The target is a C-type lysozyme inhibitor domain-containing protein from Rhodobacterales.

Target sequence: MRSKLLCFLAFAPVVGHAECLPPETQALSCTLPSGGHLELCWTPQNARLAFDKEPGVPAEVSVPLGNVTGLTAADWASSTLRGVGAGYEVYVSGQVAGMNLIRDGGGTSSYTCATGTVNGSLAELNEAALYAPASKEN

Starting binder sequence: MSEAERRRENRRLAAGLADEIGQIYEDAAPTAIKYAQAGDGENYVAYTTAVHQEAQKLKKEIVELLA

Predicted complex (target, then binder):
């Protein structure tokens, strides 16, 4: 009588990194050396960052757009999402791109995009974030 | 000065602050790029955190001017 529950569990979706979902705009995406994905998506209201901390160990943070601190220079751009207890920076500099997880208590985890896998730009997100009011003090 | 003139002046001031933020980041870029391309995450994060803190002060002024 219980074999049918096992069939249902066998169809549990493999968690792949979702692409940005309408109405989200893609900012940056890449492949991490762990074999995971990094995807930064946004709307006028929020920014959502999804990545693998380790192979098969997904993580995601979503913050109001006012909690994004962005910069765009000629050869360097970054977007930092202020989460609870940590900041999440996504950056691009020429062909080097990656992510830094910066914990408030100390410690930094760094993830470098695999060469040739970087898509997108941080410029539109950073411009939108410049004028967004902060929703709460971090 | 009328309220409409004050709002227009505040928009001009905010645009100037946005330009200053852009200049802060352009001035910081060679150093940040050097650390990023060398894989020096510790110095990259230390340097760019200080740059962001300065820019964040100006962003707060922009938001207040346009409120």
């Amino acid at each position: 009588m219980r074999s049918k529950l096992l069939c249902f569990l066998a169809f549990a979706p493999v968690v792949g990194h979702a692409e940005c979902l309408p109405p989200e705009t893609q900012a940056l995406s890449c492949t991490l050396p762990s074999g995971g994905h990094l995807e930064l998506c946004w709307t006028p209201q929020n920014a959502r960052l999804a990545f693998d901390k380790e192979p098969g160990v997904p993580a995601e943070v979503s913050v109001p757009l006012g909690n994004v601190t962005g910069l765009t220079a000629a050869d360097w751009a970054s977007s930092t999402l202020r989460g609870v207890g940590a900041g999440y920076e996504v950056y691009v500099s020429g062909q080097v791109a990656g992510m830094n997880l910066i914990r408030d208590g100390g410690g930094t985890s760094s993830y470098t995009c695999a060469t040739g896998t970087v898509n997108g730009s941080l410029a539109e997100l950073n411009e939108a974030a410049l004028y967004a009011p902060a929703s709460k003090e971090n | 000065m009328s309220e409409a003139e004050r709002r227009r002046e505040n928009r001009r001031l905010a645009a100037g602050l946005a330009d200053e933020i852009g200049q802060i980041y352009e001035d910081a870029a060679p150093t940040a790029i050097k650390y990023a391309q060398a894989g020096d995450g510790e110095n990259y994060v230390a340097y760019t955190t200080a740059v962001h803190q300065e820019a964040q002060k100006l962003k707060k002024e922009i938001v207040e001017l346009l409120a």

All structures and binding outcomes here are computed predictions, and none has been measured in an assay.

Round 1 makes the substitution I62R in the starting binder, our first reference, and the variant comes out behind in the prediction. Ile62 sits on the binder's second helix and rests against target Tyr131. With arginine there, the binder has no reliable modelled position on the target, so its new contacts cannot be read. A reasonable inference is that a flexible, charged side chain is a poor replacement for a hydrophobic one beside this ring. Ile62 stays.

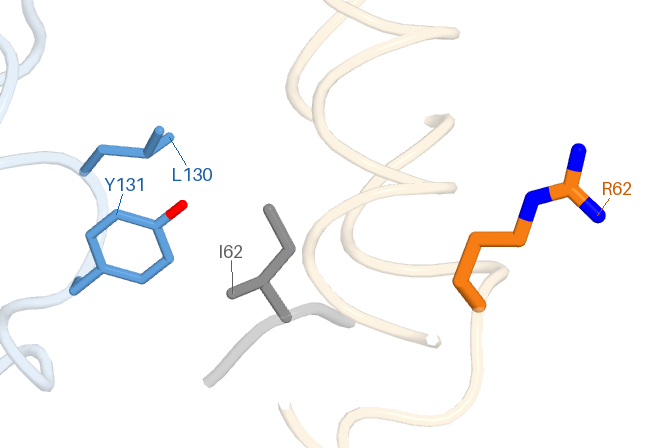
I62R is overlaid on the reference pose near target Leu130 and Tyr131, with the old side chain gray, the new one orange and target residues blue. These views use one predicted model apiece and draw its polar contacts as dashes; a bond that most other predictions lack is treated as absent in the text.

Round 2 combines A18K and Q56A, which together are predicted to boost binding greatly. On the first helix, Ala18 only grazes target Leu130 and Tyr131, whereas lysine lies against Leu130 and forms a salt bridge with target Glu127. On the second helix, position 56 trades a hydrogen bond to target Thr69 for simple packing. Binder His52 also shifts from Thr69 toward target Trp76 and Glu89. The charge pair is an attractive explanation, but neither substitution can be credited alone. Both enter the new reference.

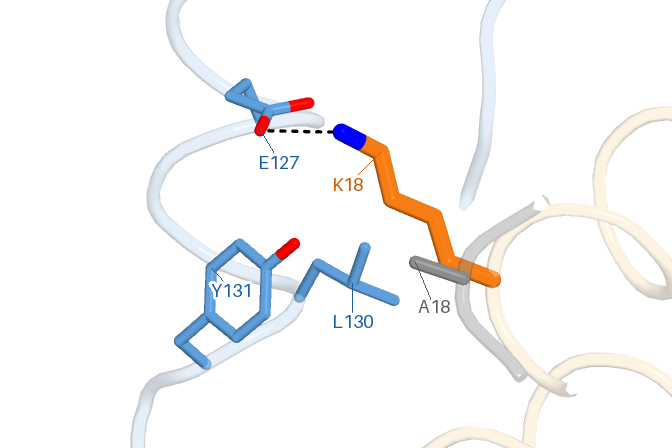
A18K is shown with target Glu127, Leu130 and Tyr131.

In round 3, K18F is strongly disfavored by the calculation. Phenylalanine cannot reproduce the salt bridge from Lys18 to target Glu127, and no dependable bound arrangement emerges. The cause could be the missing charge or the rigid, bulky ring, and this round cannot separate them. The reference keeps lysine.

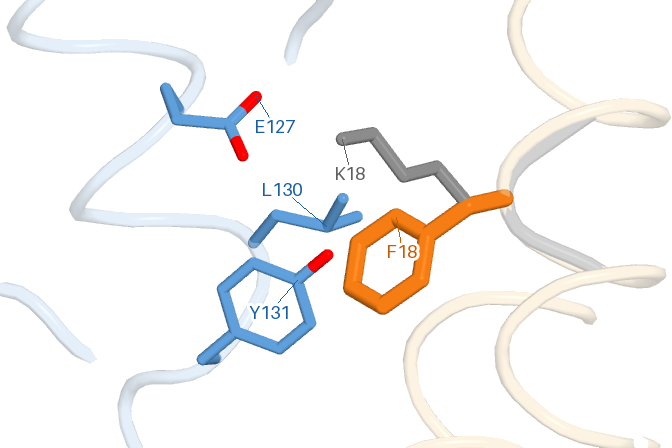
K18F is laid onto the reference pose beside target Glu127, Leu130 and Tyr131.

Round 4 pairs E26F with A32Y and comes out far behind in the prediction. In the reference's first helix, Glu26 touches target Ala73 and hydrogen-bonds to the backbone of Ala74, while Ala32 lies against target Trp76. The variant cannot be placed with confidence. The new aromatic rings may crowd this target loop, although either could be responsible. Neither is kept.

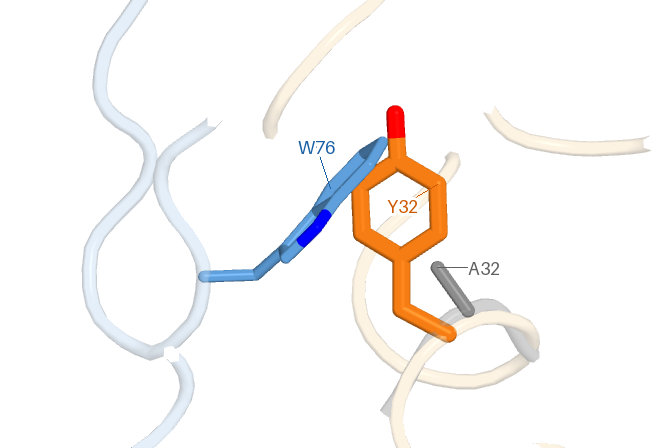
A32Y is superimposed on the reference pose next to target Trp76.

Round 5 tries K18M with Y25W, a pair predicted to diminish binding sharply. Methionine removes the charge that meets target Glu127, and tryptophan enlarges a first-helix side chain already in contact with target Gly70, Leu71 and Trp76. Crowding is plausible, but the modelled complex is too uncertain to show it. The reference is unchanged.

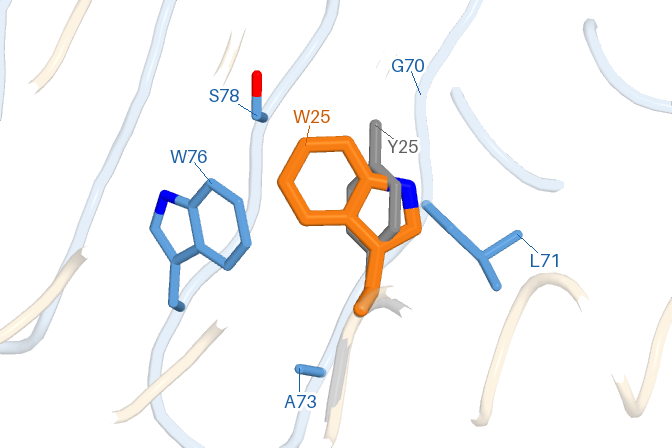
Y25W is overlaid on the reference pose among target Gly70, Leu71 and Trp76.

Round 6 brings Y25L and K60Q, and the calculation heavily disfavors them. Leu25 retains the contact with target Leu71 and adds Thr72, but gives up Gly70 and Trp76. Binder His52 moves onto Leu71 as well, losing Trp76 and its hydrogen bond to target Glu89. Position 60 makes no lasting target contact as lysine or glutamine, so suspicion falls on Leu25, without proof. Both substitutions are dropped.

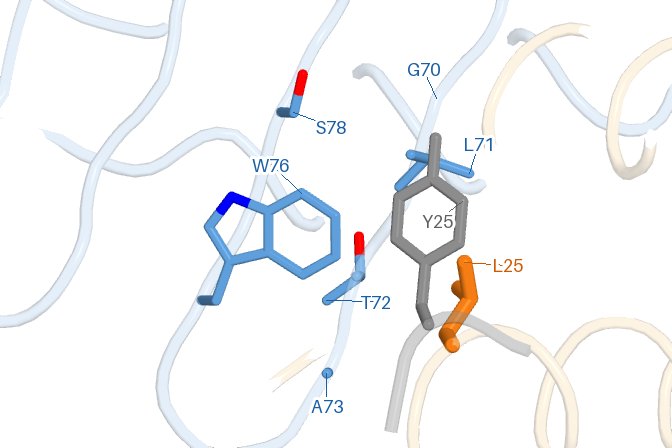
Y25L appears with target Gly70, Leu71, Thr72 and Trp76.

In round 7, A36L comes out ahead in the prediction. This first-helix position touches target Tyr91 before and after, and leucine probably covers the aromatic ring more fully than a methyl group can. Other contacts adjust too. Binder Lys18 gains a hydrogen bond to target Tyr131, binder Gln37 leaves target Val96, and binder His52 exchanges target Trp76 and Glu89 for Ser78 and the backbone of Thr69. The benefit of a single substitution therefore need not be entirely local. Leu36 joins the reference.

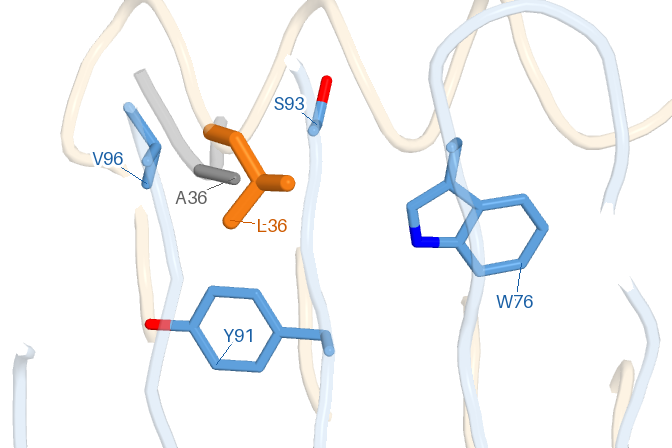
A36L is shown near target Trp76, Tyr91, Ser93 and Val96.

Round 8 makes I62V, which is predicted to diminish binding. Ile62 reaches target Leu130 and Tyr131, while valine keeps no consistent contact with the target. Both side chains are branched and hydrophobic, and they differ by only one carbon, so reach appears to matter here. Isoleucine is retained.

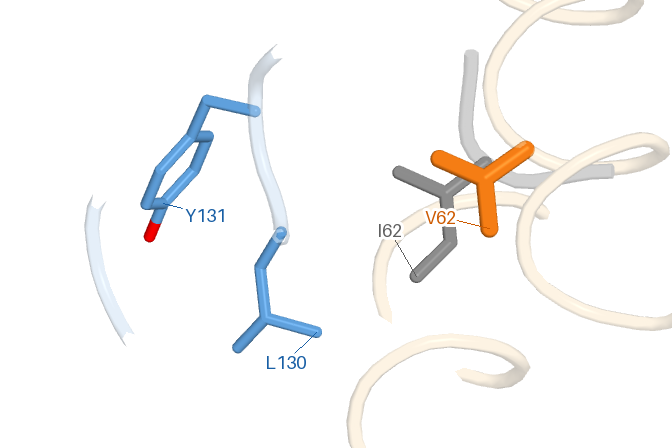
I62V is drawn opposite target Leu130 and Tyr131.

H52Y, in round 9, leaves the prediction essentially level. From the second helix, His52 hydrogen-bonds to target Ser78, Thr80 and the Thr69 backbone, and lies along the strand from Ser78 to Thr80. Tyrosine loses those bonds and settles against Thr69 and Thr80. Packing by the larger ring may compensate, since a hydrogen bond at an interface often just replaces one with water. The reference keeps His52.

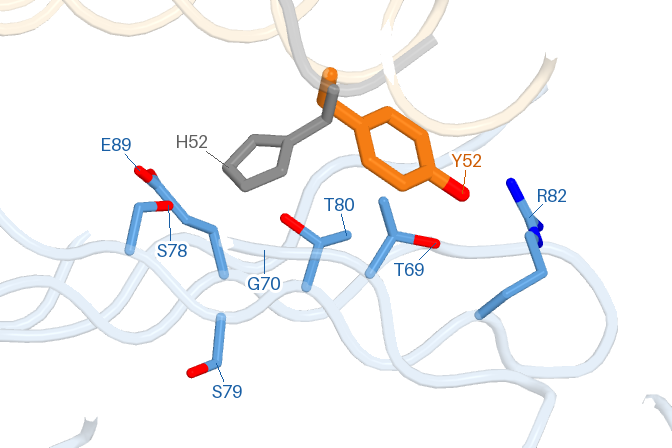
H52Y is shown with target Thr69, Ser78, Ser79 and Thr80.

Round 10 makes Y25A, and the calculation strongly favors it. Where tyrosine touches target Gly70, Leu71 and Trp76, alanine sits against Leu71 and Thr72. Binder Val51 now reaches Leu71, and binder His52 reaches Gly70, suggesting that removing the ring lets the helices seat better around this target strand. There are apparent costs: binder Glu26 approaches the like-charged target Asp75, binder Ala56 leaves target Thr69, and hydrogen bonds to target Tyr131 and Thr80 disappear. Nor is smaller always better, given the leucine variant of round 6. Ala25 is carried into the new reference.

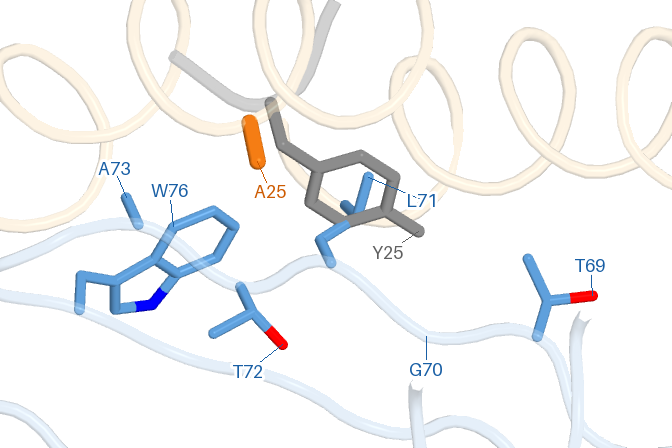
Y25A appears beside target Gly70, Leu71, Thr72 and Trp76.

In round 11, K59Q makes little difference to predicted binding. Lys59, on the second helix, donates hydrogen bonds to the target backbone at Leu65, Gly66, Val68 and Ala129. Glutamine preserves those to Val68 and Ala129 and still leans on target Leu130, while binder His52 and Ala56 recover contacts with target Thr80 and Thr69, respectively. A neutral donor seems sufficient here, but Lys59 stays.

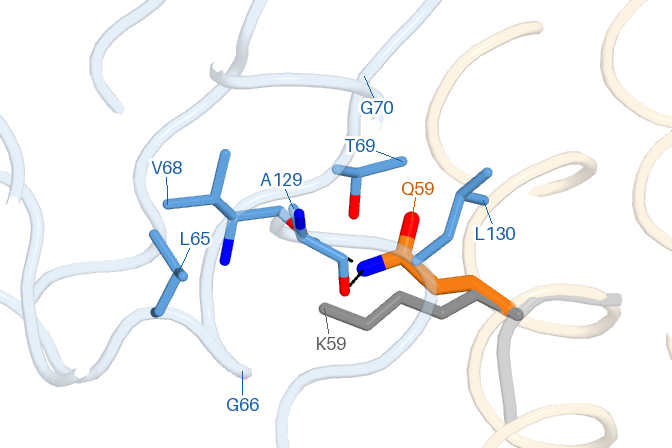
K59Q is drawn with target Leu65, Gly66, Val68, Ala129 and Leu130.

Round 12 joins I62A to V63E, and the pair is disfavored by the calculation. Ala62 no longer reaches target Tyr131, and its neighbor at 63 shifts from target Pro133 to Ala134. The salt bridge from binder Lys18 also disappears, as does the bond from binder Lys59 to target Leu65. The result agrees with the earlier shortening at 62, though the glutamate may contribute. Neither is adopted.

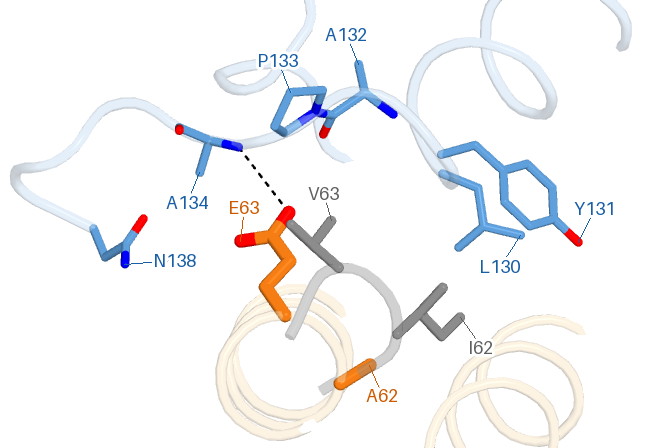
I62A and V63E are shown near target Tyr131, Pro133 and Ala134.

Round 13 tests K18I, which roughly ties with the reference in the prediction. Isoleucine gives up the salt bridge to target Glu127 and nestles against Leu130 and Tyr131. Binder Ile21 gains contact with this patch, while binder Lys59 and Ile62 lose some. Hydrophobic packing can evidently stand in for the charge pair, which suggests that shape was part of phenylalanine's trouble in round 3, although the reference has changed since then. Lys18 remains.

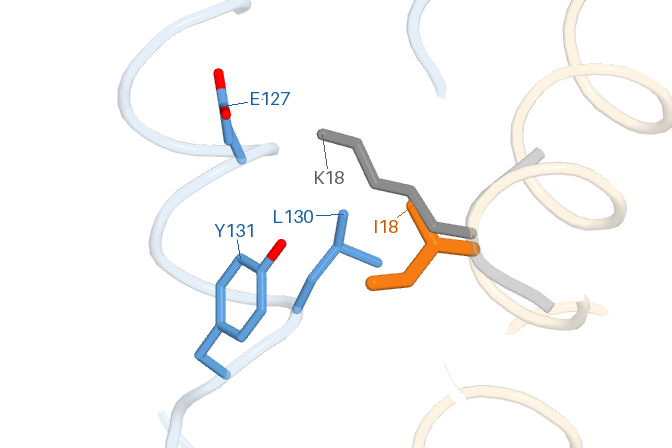
K18I is pictured with target Glu127, Leu130 and Tyr131.

Round 14 introduces A29K and V63I, and the calculation shows no real preference. Lys29 keeps alanine's contact with target Trp76, adds Ala73 and hydrogen-bonds to the Ala74 backbone. Ile63 extends valine's contact with target Pro133 to Tyr131 and Ala132. Meanwhile, binder Ile33 leaves target Asp75 and binder Lys59 loses its bond to target Leu65. Added contacts do not automatically improve predicted binding, and the reference stands.

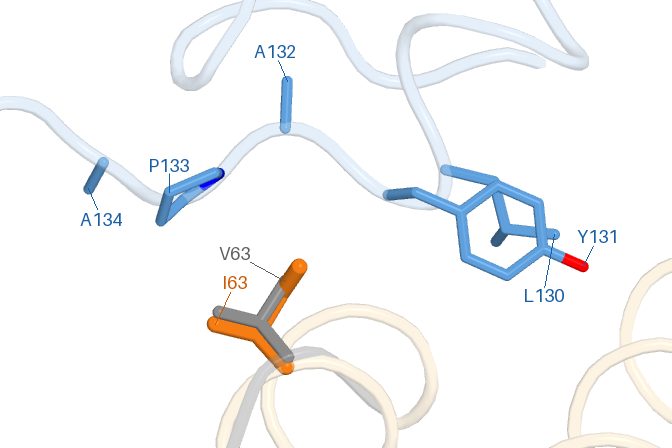
V63I is shown alongside target Tyr131, Ala132 and Pro133.

With A25M and L66H, round 15 comes out far behind in the prediction. Met25 touches target Leu71 and Thr72 just as alanine does, and His66, near the end of the second helix, keeps leucine's partner, target Tyr131. The contacts thus do little to explain the result. Extra bulk at 25 or added polarity at 66 could be the cause, and both substitutions are discarded.

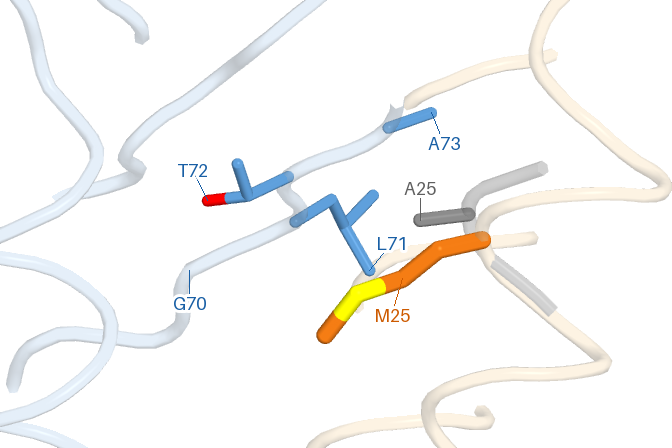
A25M is drawn against target Gly70, Leu71, Thr72 and Ala73.

In round 16, V51R and K59R leave predicted binding about where it was. Arg51 only brushes target Leu71, where valine sits snugly, but binder Ile24 picks up contact with that residue. Arg59 keeps backbone hydrogen bonds to target Gly66 and Ala129, and exchanges those to Leu65 and Val68 for Ala132. This again suggests that position 59 accepts different long hydrogen-bond donors. Neither arginine is carried forward.

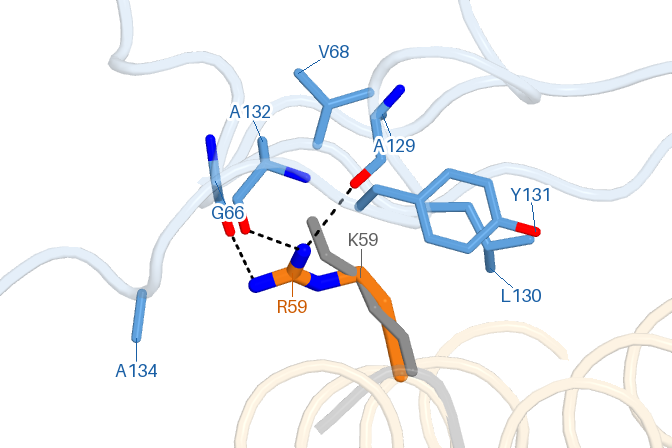
K59R appears with target Gly66, Ala129, Leu130 and Ala132.

Round 17 combines A32W and V63W, which are predicted to diminish binding substantially. Trp63 touches target Pro133, as valine does. Trp32 spreads beyond alanine's contact with target Trp76 to Ser78 and Glu89. Binder Thr48 gains a hydrogen bond to Glu89, but it and binder Tyr44 lose interactions with Trp76, and binder Val45 leaves target Asn100. These losses suggest that the large ring at 32 disrupts its neighbors, though it is not tested alone. The pair is rejected.

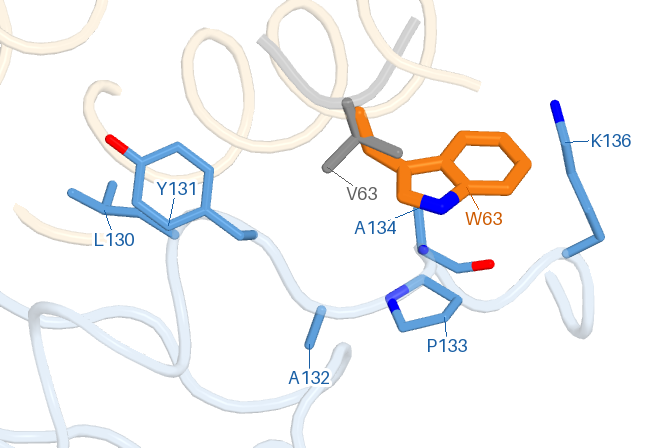
V63W is shown near target Tyr131, Ala132, Pro133 and Ala134.

The best design overall is the reference from round 10. It carries A18K, Y25A, A36L and Q56A, comes out far ahead of the start in the prediction, and has a confidently modelled interface.

Final binder sequence: MSEAERRRENRRLAAGLKDEIGQIAEDAAPTAIKYLQAGDGENYVAYTTAVHQEAAKLKKEIVELLA

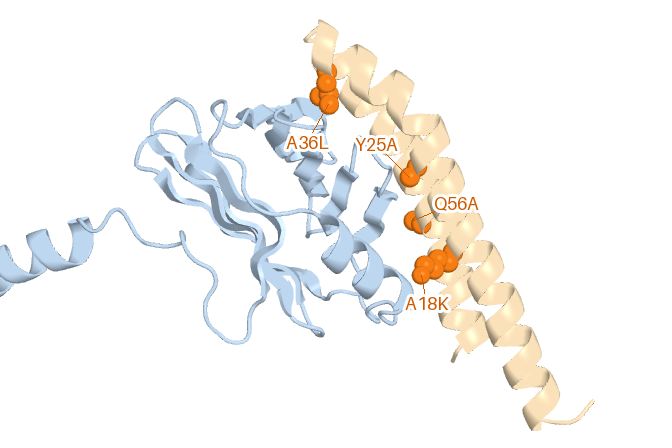
The whole final complex has the target in pale blue and the binder in pale orange, with side chains that differ from the start as orange spheres.

The predictions favor a binder that presents small side chains to the target's stretch from Leu71 to Trp76. Alanine is the best residue tried at binder position 25, and binder Ala29, Ala32, Ile33 and Thr48 surround target Trp76, with lysine also tolerated at 29. Beside target Tyr91, leucine is preferred to alanine at position 36. Binder Tyr44 hydrogen-bonds to target Trp76 and Glu89, and binder Val45 meets target Asn100 and Ile102, although neither position is varied.

Around target Leu130 and Tyr131, the calculation favors hydrophobic side chains with enough reach, most clearly isoleucine at binder position 62, accompanied by Leu66 and by Val63 against target Pro133. Position 18 accepts either lysine, pairing with target Glu127, or isoleucine, packing nearby. Lysine, glutamine and arginine at 59 all donate hydrogen bonds to the target backbone, and histidine and tyrosine serve about equally at 52.

The predictions argue against shortening Ile62 or replacing it with arginine, and against phenylalanine at 18. They also discourage large side chains at 25 and aromatic rings at 32, though the evidence at 32 comes only from paired substitutions.